# A nanobody against an ABM domain protein

The starting design is a nanobody whose three binding loops rest against helices and strands of an ABM domain-containing protein from the Terrabacteria group. Every structure and every effect on binding described here comes from computational prediction, not measurement.

Target: MQNGLTVELVTFKLNEGADEAAFLQAADAVMADTRQLPGYVRRELLKGDDGQWIDVVHWRSRADALAAAELFNTLPSAQAFGSFLDFTSLTMLHPVQALVWDN

Starting nanobody: QVQLQESGGGLVQAGDSLRLSCTTSGSELPPLAMGWFRQAPGEEREFGASIISRGFTYYADSVKGRFTISRDNAKNTVYLQMNSLKAEDTAVYYCAAGDDFRGVRPERFDYWGQGTQVTVSS

Predicted structure:
Amino acid sequence: MQNGLTVELVTFKLNEGADEAAFLQAADAVMADTRQLPGYVRRELLKGDDGQWIDVVHWRSRADALAAAELFNTLPSAQAFGSFLDFTSLTMLHPVQALVWDN
Amino acid sequence: QVQLQESGGGLVQAGDSLRLSCTTSGSELPPLAMGWFRQAPGEEREFGASIISRGFTYYADSVKGRFTISRDNAKNTVYLQMNSLKAEDTAVYYCAAGDDFRGVRPERFDYWGQGTQVTVSS
Repeated sequence: MQNGLTVELVTFKLNEGADEAAFLQAADAVMADTRQLPGYVRRELLKGDDGQWIDVVHWRSRADALAAAELFNTLPSAQAFGSFLDFTSLTMLHPVQALVWDN
Repeated sequence: QVQLQESGGGLVQAGDSLRLSCTTSGSELPPLAMGWFRQAPGEEREFGASIISRGFTYYADSVKGRFTISRDNAKNTVYLQMNSLKAEDTAVYYCAAGDDFRGVRPERFDYWGQGTQVTVSS
């Protein structure tokens, strides 16, 4: 069994009336900062049905993900990104990859 | 197993401030989600405030603007600063924690403290 990455899985909707283009620009800005954090592997921002968004971040470990989250609080880019989110809709999980299939 | 201990409750007068503390133990890493709930006699336990990974905070409408949740991971402590207290804030205040965050309903939190009494006299 291979040790899998920790996947930070955040689901949410945007605040009522949010500008999607502005949100995506804020997401680009926070991505540049996030990729610099220890343990970062990759990130995807997904647009789902019914206004649902899914932010998927792969970290080497849960400890890395949680440490990054503490640094996240100090980043203006993260604060701008977070300002678009309806927190009443938010969920956050950190499952570990059990099996991975590539190519 | 995560264990939670509240402190800082007491008797105060309306308009006063009070800061509650919740210390965690039994884990090397801070819980992903922490929250404060309260329960008045004869009522259901109700959500007050939460702080989760990435610094997201959420407040019930009844306390928004008056209460502030914060976290000091170096001290394994979450705080609830309660300003402009009202008689209706009288309750037992419970600290809660979760390994995940799936909303602010009590059943979504995995660990609970024993509670600390806050009484606000008019």

Numbering runs sequentially along each chain, without an antibody scheme. The binder's CDR1 loop touches target Ala63, Leu66, Met92 and His94. CDR2 covers a largely nonpolar patch including target Phe72, Phe87, Leu90 and Met92, while CDR3 forms a backbone-to-backbone hydrogen bond with that same methionine.

## The CDR2 and CDR3 contacts

What do the swaps Arg54Trp, Tyr58Asp, Asp100Glu and Phe101Tyr do together? Arg54 forms salt bridges with target Glu8 and Asp55 and touches Phe72 and Met92, but lies near the target's like-charged Arg43. Tyr58, Asp100 and Phe101 rest on target Thr88, Leu93 and Leu90, respectively.

This candidate comes out ahead in the prediction and becomes the running best. Trp54 lies against target Val10, Ala69, Phe72, Phe81 and Met92, Asp58 and Tyr101 reach target Phe87, and Glu100 stays on target Leu93. A broad ring probably suits these nonpolar surroundings better than arginine, though no swap can take sole credit.

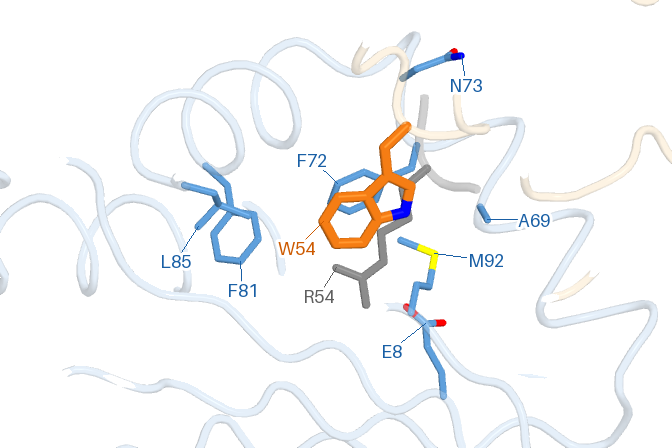
Arg54Trp is shown near target Glu8, Phe72 and Met92, with the old side chain gray, the new one orange and target residues blue. Only one of the repeated predictions is pictured each time, with dashes for its possible hydrogen bonds; the text goes by what most predictions agree on, which may be fewer bonds.

How do Tyr101Asn and Arg102Tyr fare? Tyr101 touches target Phe87 and Leu90 and bonds to the Met92 backbone, while Arg102 leans on target Leu93.

The pair falls far behind, and no reliable binding arrangement emerges. Losing the ring at 101 may matter, but there are no trustworthy contacts to check.

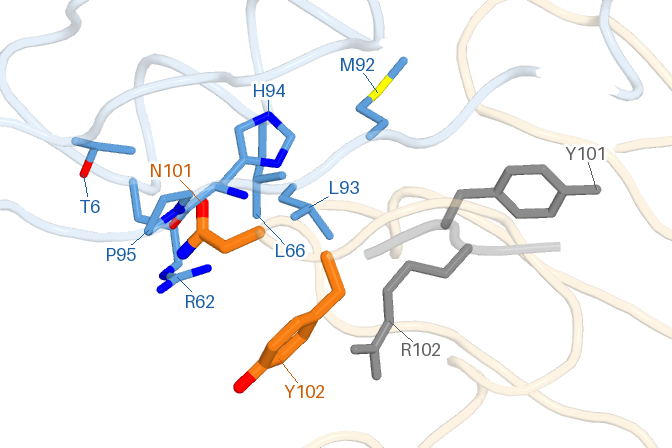
Tyr101Asn and Arg102Tyr are overlaid on the earlier design's pose, near target Met92, Leu93 and His94.

What follows from Ser53Val and Gly55Gln? Ser53 touches target Ala69 and makes a backbone hydrogen bond to target Asn73, which Gly55 only grazes.

The prediction puts this candidate ahead, and both swaps are kept. Val53 stays on target Ala69, Gln55 settles against target Asn73, and binder Asp99 gains a backbone hydrogen bond to target Arg62. Fuller coverage of the helix may outweigh the contact Trp54 loses with target Phe81.

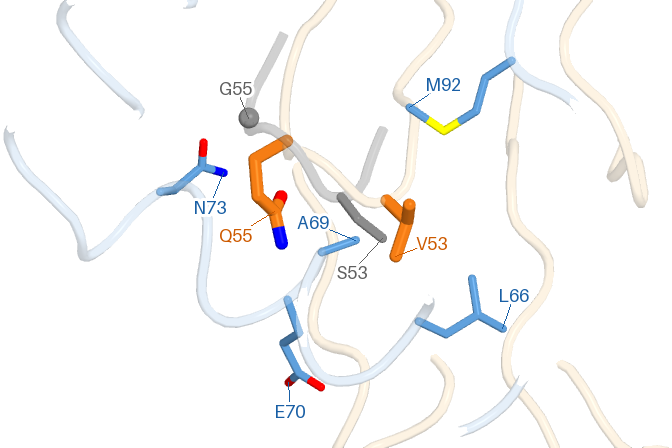
Ser53Val and Gly55Gln appear beside target Ala69, Glu70 and Asn73.

What about Ile52Ala, Val53Thr, Phe56Tyr and Tyr101Arg? Ile52 skims target Leu90 and Met92, Val53 meets target Ala69, and Phe56 covers target Phe72, Gly82 and Phe87. Tyr101 holds target Leu90 and Met92.

This combination lands far behind and cannot be placed with confidence. Each swap shrinks a side chain or makes it more polar, which plausibly suits this greasy surface poorly.

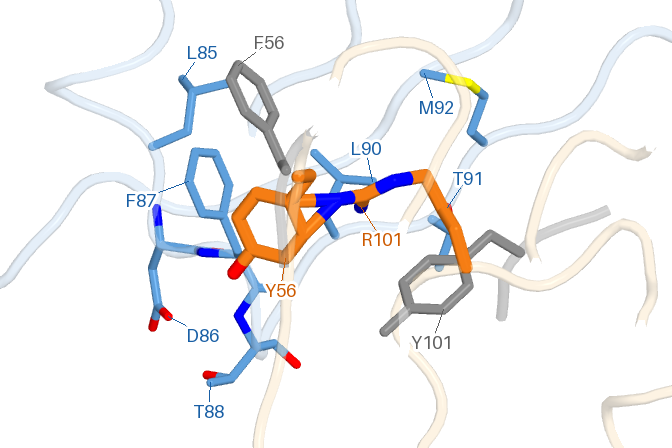
Phe56Tyr and Tyr101Arg are laid onto the earlier design's pose, near target Phe87, Leu90 and Met92.

## CDR1 and the facing helix

Where do Leu29Asn, Leu32Gly, Asp99Ser and Tyr101Phe lead? Leu29 rests on target Ala63 and Leu66, and Leu32 on target Met92 and His94. Asp99 bonds to target Arg62, and Tyr101 meets target Leu90 and Met92.

The candidate comes out far behind. Asn29 keeps only target Leu66, Gly32 has no stable partner, and Ser99 hardly reaches target Arg62. Phe101 preserves the tyrosine's contacts, so the other swaps are likelier causes, despite a new hydrogen bond from Trp54 to target Glu8.

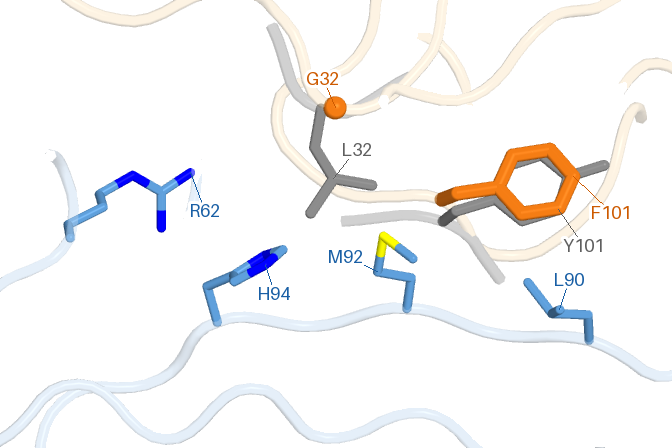
Tyr101Phe and Leu32Gly are drawn with target Arg62, Leu90, Met92 and His94.

How do Pro30Arg and Leu32Val compare with the running best? Pro30 brushes target Leu66, while Leu32 touches target Met92 and His94.

They come out ahead and are carried forward. Arg30 forms a salt bridge with target Glu70, Val32 keeps target Met92, and binder Val53 now also reaches both of those residues. The gain could reflect the charge pair, a closer fit around the smaller valine, or both.

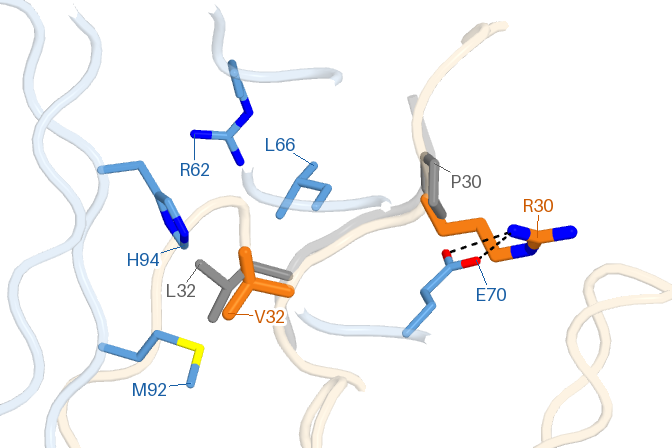
Leu32Val and Pro30Arg are shown with target Leu66, Glu70, Met92 and His94.

## The patch around target Phe87

What happens with Arg30Val and Phe56Gly? Arg30 pairs with target Glu70, and Phe56 lies across target Phe72, Gly82, Phe87 and Leu90.

In the prediction, this candidate trails. Val30 touches target Glu70 without a charge to offer, and Gly56 scarcely meets target Phe87. Neighboring contacts rearrange, but probably cannot replace the missing ring.

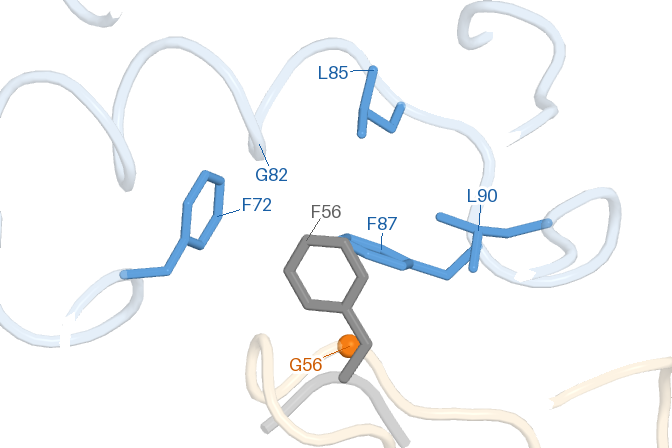
Phe56Gly is shown among target Phe72, Gly82, Phe87 and Leu90.

And Arg30Met, Phe56Asn, Asp58Ser and Arg102Ile? Arg30 and Phe56 start with those same partners, while Asp58 touches target Phe87 and Arg102 touches target Leu93.

These also come out behind. Asn56 retains only target Phe87, Ser58 has no lasting contact, and Met30 and Ile102 merely graze the target. Thinner packing is a likely cause, though it cannot be pinned on one swap.

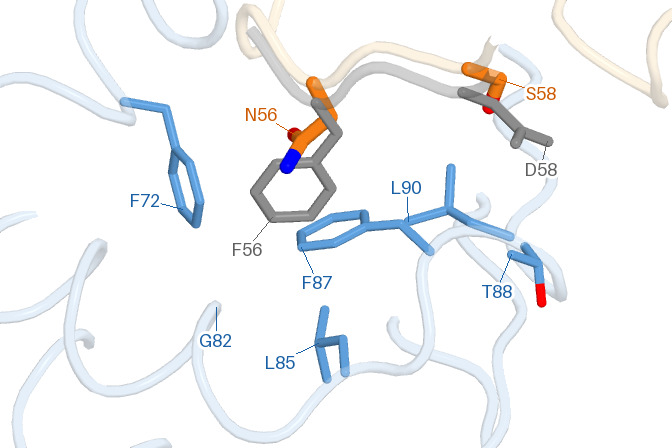
Phe56Asn and Asp58Ser appear near target Phe72, Phe87 and Thr88.

## The surface around target Met92

What is the effect of Leu29Phe, Val32Arg, Trp54Tyr and Arg102Lys? Leu29 touches target Arg62, Ala63 and Leu66, Val32 meets target Met92, and Arg102 meets target Leu93. Trp54 spans target Val10, Ala69, Phe72, Leu90 and Met92.

The candidate drops far behind, with no dependable placement. A long, charged side chain at 32 might crowd the interface, but no contacts are available to explain the result.

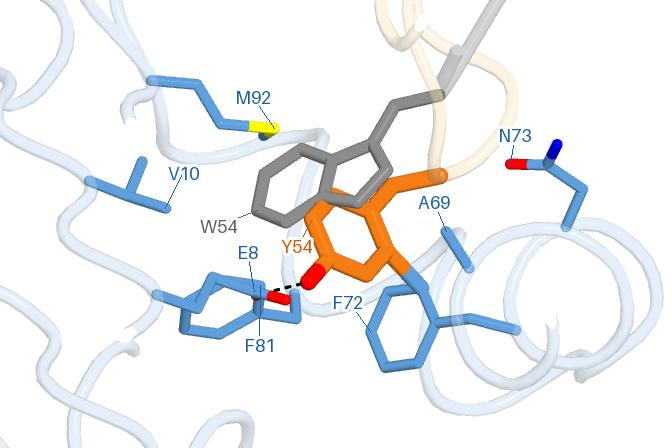
Trp54Tyr is drawn with target Val10, Ala69, Phe72 and Met92.

What if Trp54Arg and Glu100Asp restore two starting residues? Trp54 occupies the patch just described, and Glu100 rests on target Leu93.

The prediction places this pair far behind. Arg54 regains its salt bridge with target Glu8 but lacks the tryptophan's contacts with Val10 and Leu90. Asp100 adds hydrogen bonds to target His94, while Arg30 loses its bridge to target Glu70 and Phe56 leaves target Phe72. The new polar contacts apparently do not repay these losses.

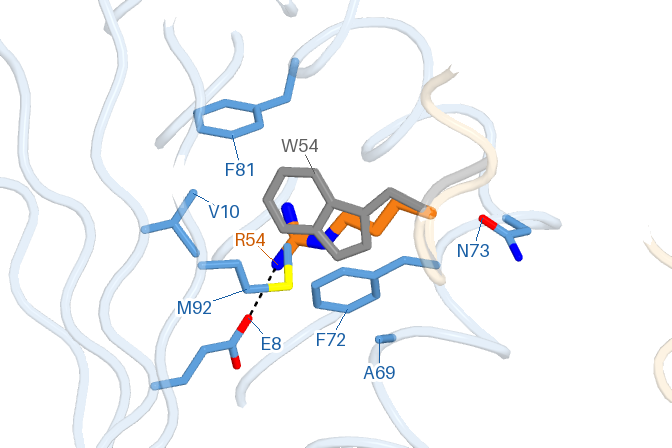
Trp54Arg is shown beside target Glu8, Val10, Phe72 and Met92.

How does the design respond to Ile52Arg, Val53Gly, Phe56Tyr and Tyr101Pro? Ile52, Phe56 and Tyr101 gather around target Phe87, and Val53 touches target Ala69, Glu70 and Met92.

It ends up far behind, its position on the target uncertain. Proline lacks a backbone amide hydrogen and could disrupt the pairing of residue 101 with target Met92, although any of the swaps might contribute.

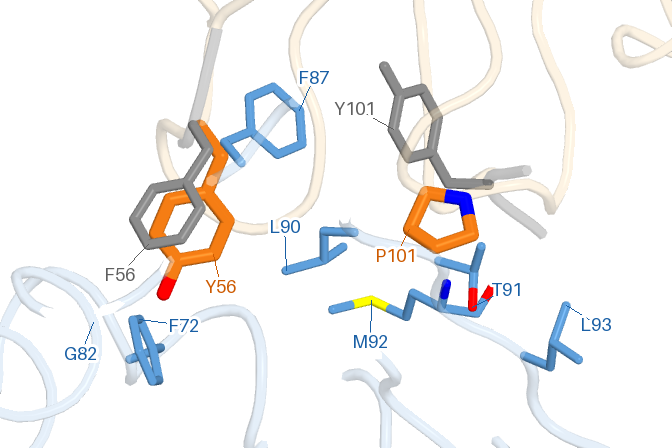
Phe56Tyr and Tyr101Pro are overlaid on the earlier design's pose, near target Phe72, Phe87 and Met92.

What comes of Arg30Gly and Tyr101Gly? Arg30 pairs with target Glu70, while Tyr101 touches target Phe87 and Leu90 and bonds to the Met92 backbone.

This candidate finishes far behind, and the nanobody shifts. Gly30 loses steady contact, Gly101 only skims target Thr91 and Met92, and Leu29 leaves target Ala63 and Leu66. The side chain at 101 may help hold its backbone in place for pairing.

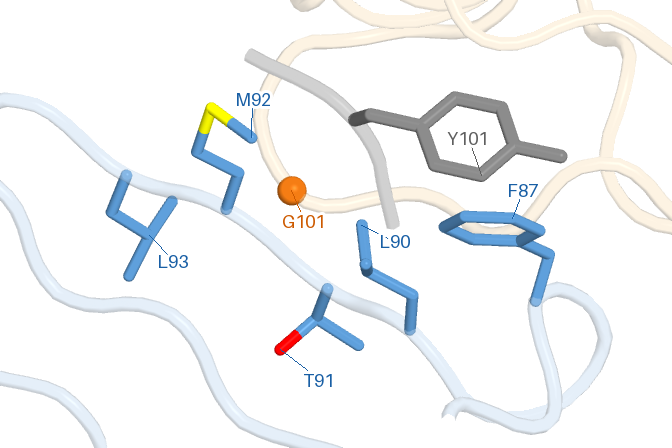
Tyr101Gly appears with target Phe87, Leu90, Thr91 and Met92.

Where do Trp54Phe, Asp99Gln, Glu100Leu and Tyr101His leave the design? Trp54 and Tyr101 share target Leu90 and Met92, Asp99 bonds to target Arg62, and Glu100 touches target Leu93.

They leave it far behind, without a convincing modelled complex. Smaller rings at 54 and 101 may cover too little surface, but the cause remains unresolved.

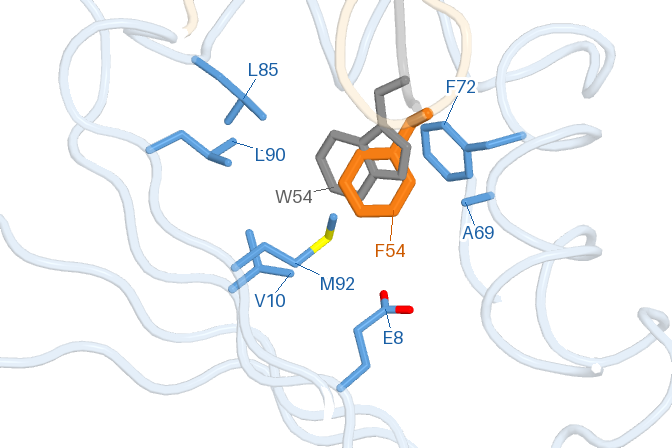
Trp54Phe is shown among target Val10, Phe72, Leu90 and Met92.

## The helix and the Leu90 edge

How do Val53Phe and Phe56Ile perform? Val53 sits against target Ala69, Glu70 and Met92, and Phe56 against target Phe72, Gly82, Phe87 and Leu90.

They come out far behind in the prediction. Phe53 lies on target Leu66 and Ala69, and Ile56 keeps only target Phe87, which binder Ile52, Asp58 and Tyr101 all lose. New hydrogen bonds form along the helix, but moving bulk from 56 to 53 seems to loosen the packing opposite.

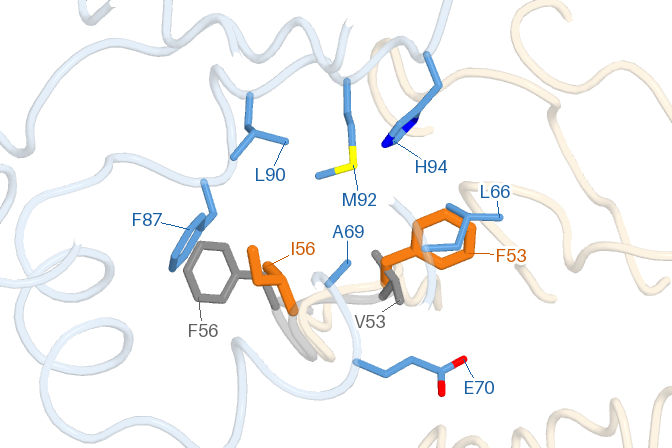
Val53Phe and Phe56Ile are drawn with target Leu66, Ala69, Phe87 and Leu90.

What do Leu29Tyr and Tyr101Arg bring? Leu29 rests on target Arg62, Ala63 and Leu66, while Tyr101 engages target Phe87, Leu90 and Met92.

The result is far behind the running best. Tyr29 finds no stable contact, and Arg101 loses target Phe87, though it keeps the Met92 pairing and adds a hydrogen bond to the Leu90 backbone. Lost nonpolar packing at either position could be responsible.

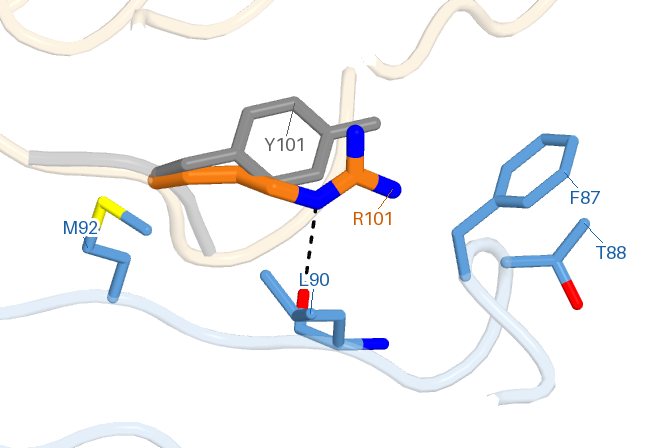
Tyr101Arg is shown beside target Phe87, Thr88, Leu90 and Met92.

What happens with Arg30Pro and Tyr101Phe? Arg30 bridges to target Glu70, and Tyr101 again starts against target Phe87, Leu90 and Met92.

The prediction is about level, so the running best stays. Pro30 rests on target Leu66 and Glu70, and Phe101 keeps target Leu90 and the Met92 backbone bond. Neither the salt bridge nor the tyrosine hydroxyl appears essential, although the swaps could offset each other.

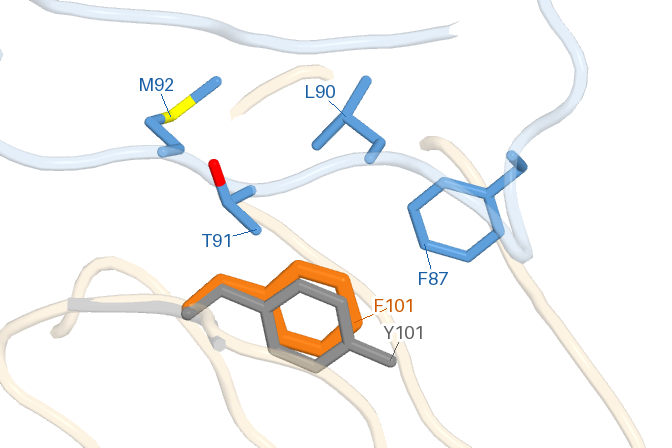
Tyr101Phe appears with target Phe87, Leu90, Thr91 and Met92.

## The whole interface

The best design overall carries Pro30Arg, Leu32Val, Ser53Val, Arg54Trp, Gly55Gln, Tyr58Asp, Asp100Glu and Phe101Tyr. It comes out far ahead of the start in the prediction, with a confidently modelled interface.

Final nanobody: QVQLQESGGGLVQAGDSLRLSCTTSGSELRPVAMGWFRQAPGEEREFGASIIVWQFTDYADSVKGRFTISRDNAKNTVYLQMNSLKAEDTAVYYCAAGDEYRGVRPERFDYWGQGTQVTVSS

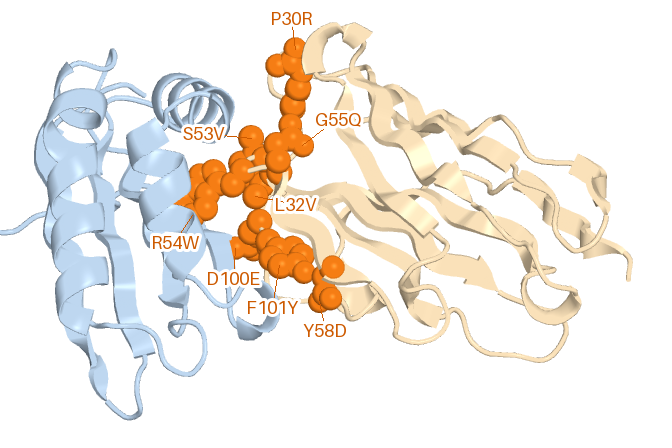
The final complex is shown with the target pale blue, the binder pale orange and side chains that differ from the start as orange spheres.

The predictions favor an aromatic core. Tryptophan at binder position 54 covers target Val10, Phe72 and Met92, phenylalanine at 56 covers the target's Phe87 patch, and tyrosine or phenylalanine at 101 rests on target Leu90 while pairing with the Met92 backbone.

Around that core, they favor leucine at 29, compact valines at 32 and 53, and glutamine at 55. Position 30 appears to accept either arginine or proline. They disfavor designs that shrink the core rings, replace them with charged or small polar residues, or put bulky rings at 29 or 53, even where extra hydrogen bonds form. Because the swaps came in groups, these preferences for individual positions remain inferences.